# Improving an Antibody Fv Against a KTSC Domain-Containing Protein, One Edit at a Time

The target is a KTSC domain-containing protein: MRRISVVSSNLASVGYESGSGTLEVQFHSGAIYQYTGVPESVYSGLMGAASKGGYLDAFVKKAGYPAVRVS

The starting antibody, with VH and VL each numbered sequentially along its own chain: VH: QVQLQESGPGLVKPSETLSLTCAVSGYTISSDNLLGWIRQPPGKGLEWIGSIFYSGSTSYNPSLKSRVTISVDTSKNQFSLKLSSVTAADTAVYYCAGFNLTIPGFNNWGQGTLVTVSS VL: QSVLTQPPSVSAAPGQKVTISCSGSSSNLGVFGFSWYQQLPGTAPKLLIYDNSKRPSGIPDRFSGSKSGTSATLGITGLQTGDEADYYCGTIDSSASTVFGGGTKLEIK

Folding the sequences together gives this model.
């Protein structure tokens, strides 16, 4: 999936596929995760957040979207 | 027009369970919503009780966690609060509130309902 | 549990400016943005500011918000008698738990 580089202490890049609702996140550790069933509004919120790592934790991870490590 | 409305008994006896429902109109509860219950004792400040995601995932105020259950019924476009083992300290105005995840704040509130705990 | 501290009250005359402070007890407060709520007498709270400084639609620009470290400030200019209310700061932590400040009563003289 194509990802956009972001300014974050934890996240290196973020991608989103609107057709499937798949959010893909690359961490600075090199790990890549996919979250499925994620609304585009949540992706927009993440990309606009002042703390992207905090947003991911509170509104993606805690929300319980299914996650798979793909790298 | 978005509207939230609390409903439930206004009087609850000590040791019983407080049960409230919030009906949501003007939009359908979906995966981009966080839904919350907040209370305010008379003359006092706001206290967050808990929140629920569309998925059923919950977060509760640690001071209330052992007594609180929040659930969502997407087929009725409603969510609910149960608070067990109530005492007079649980007397408050109870608000339900909605939270779109792109606006991280409670931007839609019900009018509130007073629940009195008294024998 | 995180704590947000606000002054119990502030007062000012119509047309003046006021600020209301909100101090966090932990460096993690405000990582996910501060919010501010107005509660007019006998009504439900209304969101004024989210994500430190953003205004929802319908909130006039005489309401402003800012953050410095773990502290937030609400600014209100051109004070009107209808601004007499209680004001609460709030934040959400990484577990989606919400914390409110104790509230500040604004009196307009």

Every structure and every binding effect described here was computed, and none was measured in a laboratory.

## 1. VH p.Phe53Met

Entry VH p.Phe53Met — predicted effect: unfavorable for binding. The starting design remained the current lead.

Residue 53 sits in CDR-H2. In the lead, Phe53 lay against the target's Phe59, Lys62 and Ala63, giving the loop a broad nonpolar contact. With methionine there, the model could not settle on a reliable arrangement, so no new contacts can be read from it. Methionine is also nonpolar, but it has no aromatic ring. Losing the ring's flat surface may be what hurt, since hydrophobic character alone was not enough to hold the prediction.

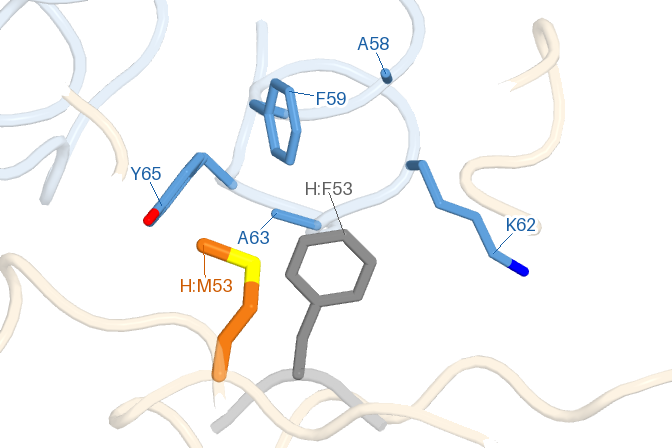
Close-up of VH p.Phe53Met near target residues Phe59, Lys62 and Ala63, with the old side chain in gray, the new one in orange and the target's residues in blue. The close-ups each come from a single predicted structure, whose polar contacts are dashed; the text follows the consensus of the predictions, so the two can differ.

## 2. VH p.Phe53Leu with VL p.Ser95Asp

The variant carrying VH p.Phe53Leu and VL p.Ser95Asp was expected to show weaker binding than the current lead, which therefore stayed unchanged.

The first edit returned to the CDR-H2 position that held Phe53 against Phe59, Lys62 and Ala63. The second was in CDR-L3, where Ser95 made only a glancing contact with the target's Lys62. Neither new side chain was placed with confidence. Leucine, like methionine, is nonpolar but not aromatic, so this result is consistent with a need for the ring at VH 53. Aspartate brought a negative charge near a positively charged lysine, yet no benefit was seen. Because the edits came together, their separate effects are unknown.

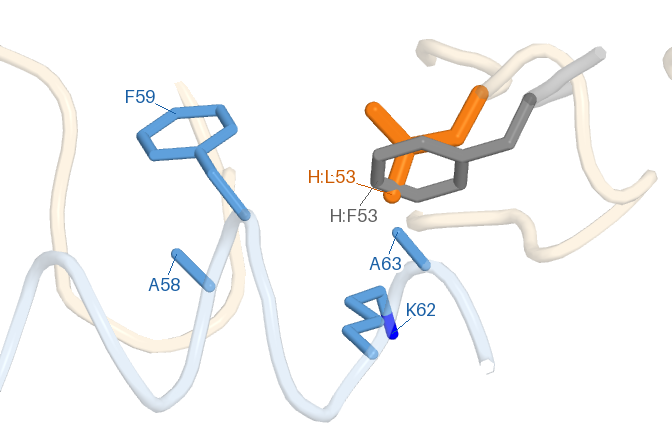
Close-up of VH p.Phe53Leu beside target residues Phe59, Lys62 and Ala63.

## 3. VL p.Lys54Leu

Within the binder, the VL p.Lys54Leu edit was predicted to leave affinity for the target essentially unaltered. It was not carried forward.

Lys54 is in CDR-L2, at the margin of the interface, where it just reached the target's Gly48. Leu54 kept no lasting contact with the target at all. The edit removed a positive charge and a long, flexible side chain, but the lead had drawn little from either. A position that contributes so little probably has little to lose.

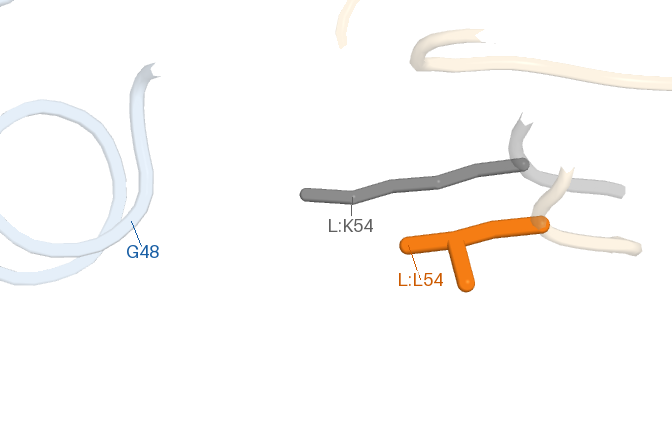
Close-up of VL p.Lys54Leu near target residue Gly48.

## 4. VH p.Thr58Asp

Entry VH p.Thr58Asp — predicted effect: neutral for binding. The current lead was kept.

In CDR-H2, the backbone of Thr58 formed a hydrogen bond to the target's Lys62. Asp58 held no steady contact, and the whole modelled pose shifted. VH Ser31 moved from packing on Pro39 to packing on Tyr65, and the hydrogen bond of VH Asp32 passed from Ser41 to Tyr65. The side chain of VH Ser55 hydrogen-bonded to the backbone of Lys62 instead of that of Ala63. These exchanges may have offset the lost bond. An acidic residue near a lysine can look attractive on paper, but the model showed no contact between Asp58 and Lys62.

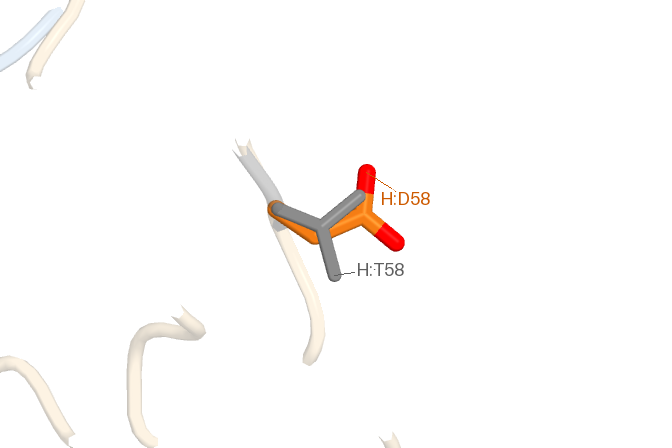
Close-up of VH p.Thr58Asp, with the earlier binder laid onto the new pose and no target residue near enough to be drawn.

## 5. VH p.Leu101Asn with VL p.Ala96Phe

The variant carrying VH p.Leu101Asn and VL p.Ala96Phe was expected to show far weaker binding than the current lead, so neither edit was kept.

Leu101, in CDR-H3, packed on the target's Val42 and Phe59, while its backbone hydrogen-bonded to Tyr55. Ala96, in CDR-L3, only brushed against Ala58 and Lys62. Neither replacement was placed confidently. Asparagine is polar and a poor match for the nonpolar surface of Val42 and Phe59, which may account for part of the loss. Phenylalanine is much larger than alanine and could have caused trouble of its own. The pair does not show which edit mattered more.

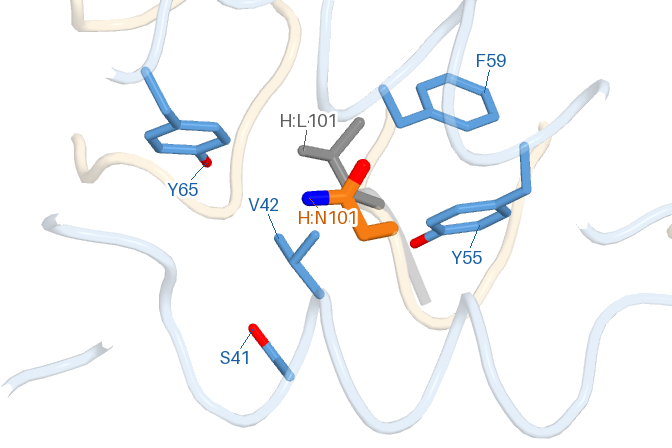
Close-up of VH p.Leu101Asn, laid onto the earlier design's pose, near target residues Val42, Tyr55 and Phe59.

## 6. VH p.Phe99Leu with VH p.Pro104Leu

Within the binder, VH p.Phe99Leu and VH p.Pro104Leu together were predicted to increase affinity for the target by a large margin. Both edits were carried forward in a new current lead.

The two positions are in CDR-H3, and both original residues packed on the target's Phe59. After the change, Leu99 had no steady contact, while Leu104 packed on both Tyr55 and Phe59. Leucine's flexible nonpolar side chain may have used this surface better than proline's compact ring.

Other contacts changed too. The side chain of VH Ser31 gained a hydrogen bond to the backbone of Gly37, and that of VH Thr102 gained one to the backbone of Ser41, in place of its earlier packing there. VL Phe32 now also packed on Ala58, while VH Asp32 lost its hydrogen bond to Ser41. The gain belongs to the pair, since neither edit was tested alone.

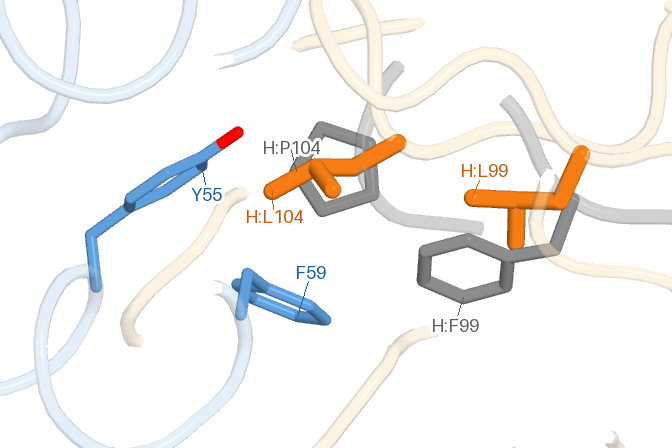
Close-up of VH p.Phe99Leu and VH p.Pro104Leu near target residues Tyr55 and Phe59.

## 7. VH p.Ser57Trp with VH p.Leu104Trp

Entry VH p.Ser57Trp with VH p.Leu104Trp — predicted effect: strongly unfavorable for binding. The current lead stood.

Ser57, in CDR-H2, used its side chain to hydrogen-bond to the backbone of the target's Lys62. Leu104, in CDR-H3, packed on Tyr55 and Phe59. Neither tryptophan had a trustworthy placement. Tryptophan is far larger than serine or leucine, so crowding is a reasonable suspicion at either site, though the combined result cannot say which one was responsible.

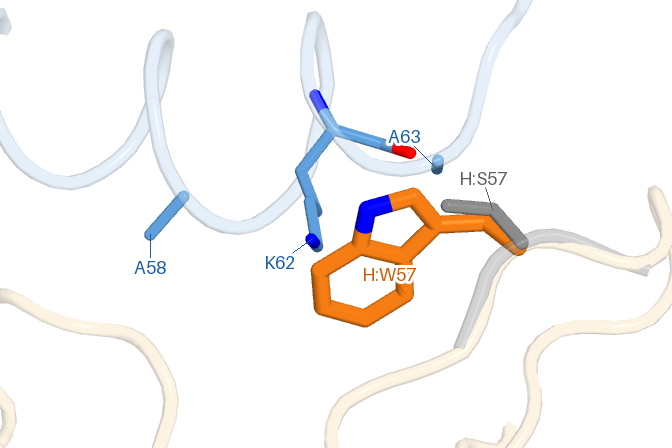
Close-up of VH p.Ser57Trp, laid onto the earlier design's pose, near target residues Ala58, Lys62 and Ala63.

## 8. VH p.Phe53Leu with VL p.Phe32Met

The variant carrying VH p.Phe53Leu and VL p.Phe32Met was expected to show weaker binding than the current lead, and both edits were dropped.

This time the new contacts could be read. In CDR-H2, Phe53 had packed on the target's Phe59, Lys62 and Ala63, whereas Leu53 kept only Ala63. In CDR-L1, Phe32 had packed on Gly54, Tyr55, Ala58 and Phe59, whereas Met32 kept only Gly54 and Tyr55. Both edits removed an aromatic ring, and both left a smaller contact with the target. That shrinkage probably outweighed gains elsewhere, such as a hydrogen bond from VH Asp32 to Ser41 and packing of VL Ser94 on Gly54. The share owed to each edit remains unresolved.

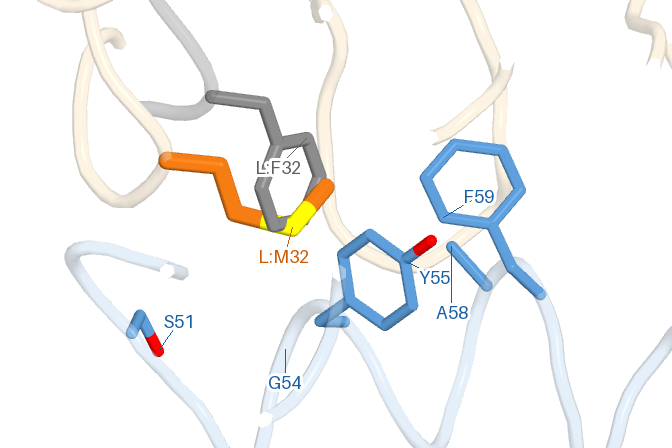
Close-up of VL p.Phe32Met near target residues Gly54, Tyr55, Ala58 and Phe59.

## 9. VH p.Ser59Gly

Within the binder, the VH p.Ser59Gly edit was predicted not to change affinity for the target appreciably. The current lead was retained.

Ser59 lies at the end of CDR-H2's contact region and only grazed the target's Lys62. Glycine, which has no side chain beyond a hydrogen, made no steady contact. The neighboring VH Thr58 also lost its backbone hydrogen bond to Lys62. That bond had disappeared in the Thr58 trial as well, again with little predicted effect, so it seems to add little to this interface.

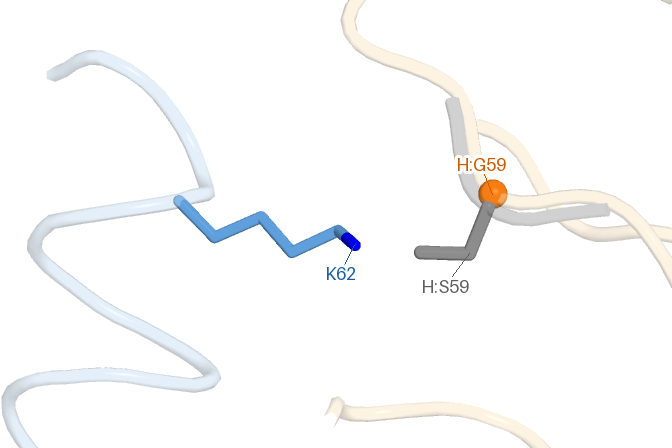
Close-up of VH p.Ser59Gly near target residue Lys62.

## 10. VL p.Phe32Asn

Entry VL p.Phe32Asn — predicted effect: favorable for binding. Asn32 joined the two CDR-H3 leucines in a new current lead.

Phe32, in CDR-L1, had packed on the target's Gly54, Tyr55, Ala58 and Phe59. Asn32 touched only Tyr55, but it both packed there and formed a hydrogen bond. Asparagine can hydrogen-bond through its polar side chain and phenylalanine cannot, which may have made up for the smaller contact.

The pose also shifted. VH Ser31 now packed on Tyr65, VH Asp32 hydrogen-bonded to Tyr65, and VH Phe53 added packing on Ala58. Since this edit was made alone, the predicted gain can be assigned to it, although the hydrogen bond and the shift cannot be separated.

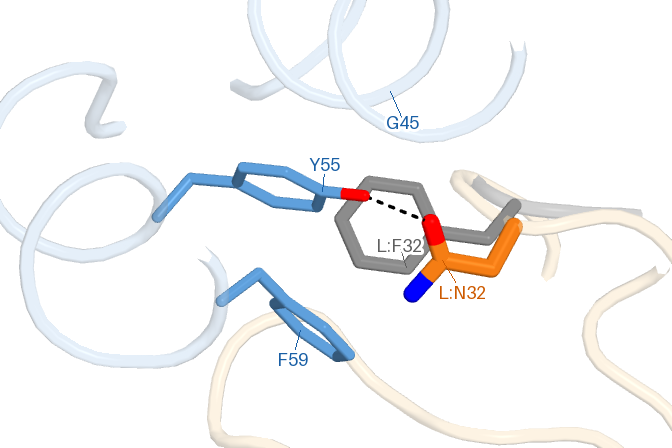
Close-up of VL p.Phe32Asn near target residues Tyr55 and Phe59, with the earlier binder laid onto the new pose.

## 11. VH p.Phe53Gln with VL p.Asp93Met

The variant carrying VH p.Phe53Gln and VL p.Asp93Met was expected to show much weaker binding than the current lead, which was left as it was.

Phe53 now packed on the target's Ala58, Lys62 and Ala63. Asp93, in CDR-L3, had no more than a marginal contact with Phe59. Neither new residue was modelled with confidence. Glutamine is polar and lacks a ring, so it is poorly suited to replace phenylalanine's nonpolar packing. That is a likely contributor, but the accompanying VL edit prevents a firm assignment.

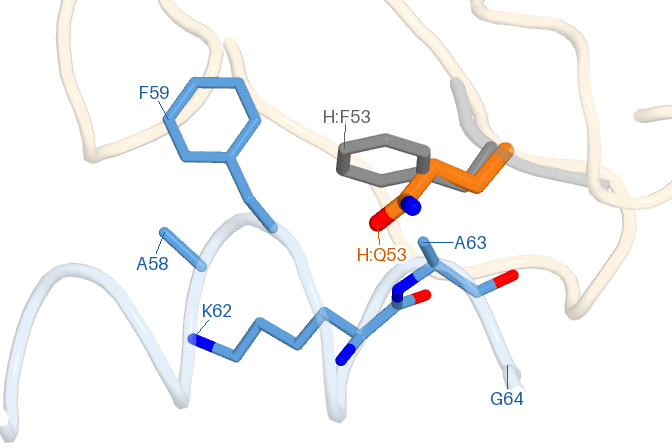
Close-up of VH p.Phe53Gln, laid onto the earlier design's pose, near target residues Ala58, Lys62 and Ala63.

## 12. VH p.Leu101Phe

Within the binder, the VH p.Leu101Phe edit was predicted to decrease affinity for the target sharply. Leu101 was kept in the current lead.

Leu101 packed on the target's Phe59 and Tyr65, and its backbone hydrogen-bonded to Ser41. Phe101 packed on Val42 and Phe59, with its backbone bonded to Tyr55 instead. Contact with Tyr65 was lost here, as was the packing of VH Ser31 on Tyr65 and of VH Thr102 on Pro39. The larger ring may not have fitted where leucine did. Still, Phe101 made a respectable set of contacts, and those alone do not explain so large a drop.

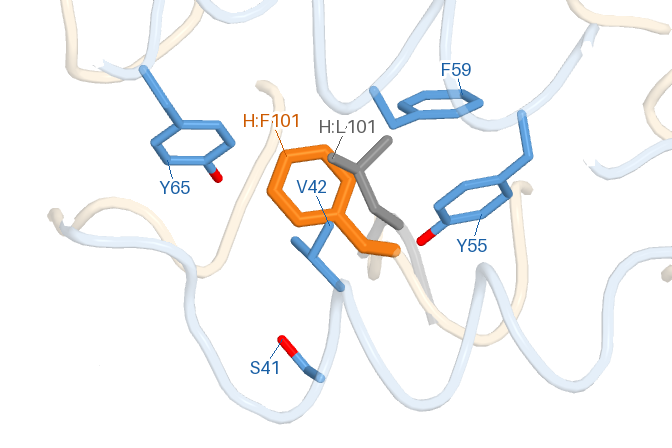
Close-up of VH p.Leu101Phe near target residues Ser41, Val42, Phe59 and Tyr65, with the earlier binder laid onto the new pose.

## 13. VH p.Ser31Ile with VH p.Asp32Gly

Entry VH p.Ser31Ile with VH p.Asp32Gly — predicted effect: favorable for binding. Both edits were carried into a new current lead.

These neighbors sit in CDR-H1. Ser31 had packed on the target's Tyr65, and Ile31 did the same with a larger, nonpolar side chain, which may suit the tyrosine's ring better. Asp32 had hydrogen-bonded to Tyr65, while Gly32 merely skimmed Ala63 and Tyr65. The lost hydrogen bond was evidently affordable in this combination.

Elsewhere, VH Leu101 gained packing on Val42 and VL Val31 gained packing on Tyr55, while VH Phe53 lost its contact with Ala58. The improvement belongs to the pair.

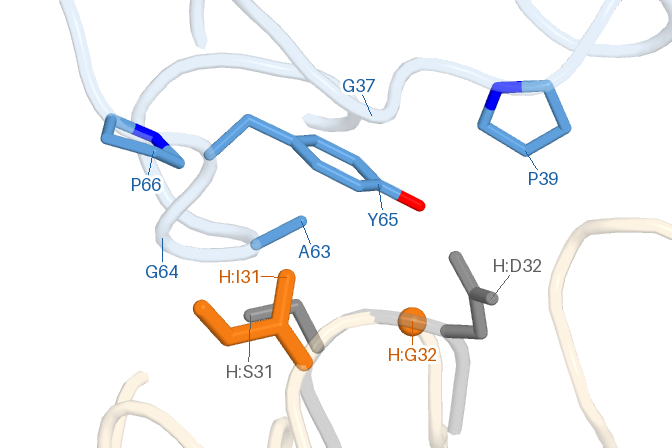
Close-up of VH p.Ser31Ile and VH p.Asp32Gly near target residues Ala63 and Tyr65.

## 14. VH p.Leu101Pro with VL p.Asp93Ala

The variant carrying VH p.Leu101Pro and VL p.Asp93Ala was expected to show weaker binding than the current lead, so neither edit was adopted.

Leu101 packed on the target's Val42, Phe59 and Tyr65. Pro101 gave up all three and packed on Pro39, though its backbone kept the hydrogen bond to Ser41. In CDR-L3, Ala93 skirted Phe59 much as Asp93 had. The lost nonpolar packing at VH 101 is the clearest visible change and may explain the decline, but the VL edit was not tested separately.

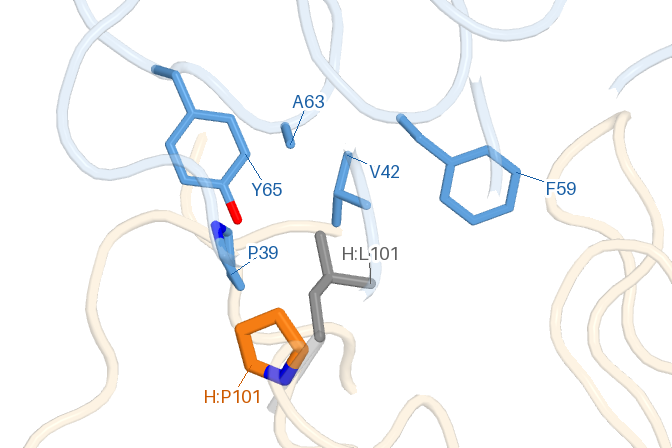
Close-up of VH p.Leu101Pro near target residues Pro39, Val42, Phe59 and Tyr65.

## 15. VH p.Ser57Lys with VL p.Asn32Met

Within the binder, VH p.Ser57Lys and VL p.Asn32Met together were predicted to decrease affinity for the target severely. The current lead was unchanged.

Ser57 packed on the target's Lys62 and hydrogen-bonded through its side chain to that residue's backbone. Lys57 kept the packing but lost the bond, and it set two positive charges close together. In CDR-L1, Met32 packed on Gly54, Tyr55 and Phe59 but gave up Asn32's hydrogen bond to Tyr55. The pose shifted as well, and VH Leu101 lost its contact with Tyr65. Charge repulsion and the missing hydrogen bonds are plausible causes, but their shares cannot be separated.

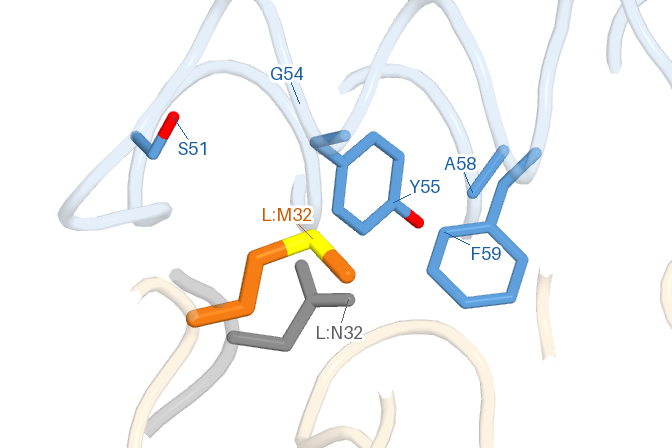
Close-up of VL p.Asn32Met near target residues Gly54, Tyr55 and Phe59, with the earlier binder laid onto the new pose.

## The final design

The best design overall was the lead from trial 13, predicted to bind far better than the starting antibody. It carries VH p.Ser31Ile, p.Asp32Gly, p.Phe99Leu and p.Pro104Leu, with VL p.Phe32Asn.

Sequence of the final design: VH: QVQLQESGPGLVKPSETLSLTCAVSGYTISIGNLLGWIRQPPGKGLEWIGSIFYSGSTSYNPSLKSRVTISVDTSKNQFSLKLSSVTAADTAVYYCAGLNLTILGFNNWGQGTLVTVSS VL: QSVLTQPPSVSAAPGQKVTISCSGSSSNLGVNGFSWYQQLPGTAPKLLIYDNSKRPSGIPDRFSGSKSGTSATLGITGLQTGDEADYYCGTIDSSASTVFGGGTKLEIK

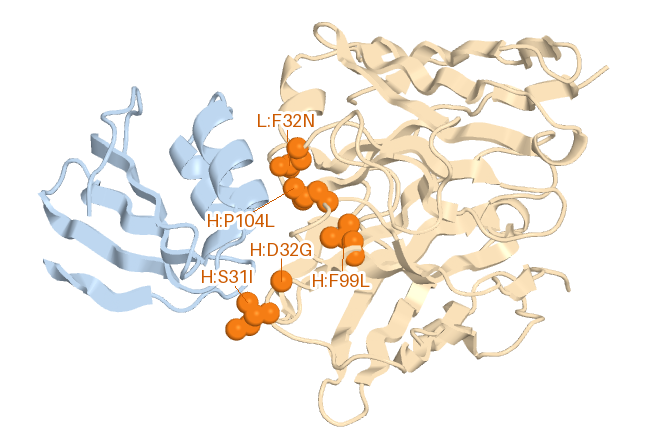
The whole final complex, with the target in pale blue, the binder in pale orange and the side chains that differ from the start as orange spheres.

## What this target wants from a binder

The predictions favor a mostly nonpolar interface, supported by a few well-placed hydrogen bonds.

At VH 53, they favor phenylalanine against the target's Lys62 and Ala63. Methionine alone was predicted to be worse, and leucine and glutamine also fared worse, though always alongside another edit. At VH 101, they favor leucine, which reaches Val42, Phe59 and Tyr65. Phenylalanine alone was much worse, while asparagine and proline failed in pairs.

At VH 57, a small serine that can hydrogen-bond to the backbone of Lys62 looks best. Tryptophan and lysine were both in strongly unfavorable pairs, so bulk or positive charge here is a risk. VH Ser55 makes a similar bond in the final model but was never varied.

At VL 32, asparagine is favored for its contact with Tyr55. It beat phenylalanine as a single edit, and methionine did poorly in two pairs. Isoleucine at VH 31, facing Tyr65, and leucine at VH 104 are promising, but each arrived with a partner edit.

VH 58, VH 59 and VL 54 tolerated the single changes tried, so the predictions give little reason to focus on them. The main things to avoid are polar replacements at the nonpolar VH contacts and the assumption that a larger side chain will bind better.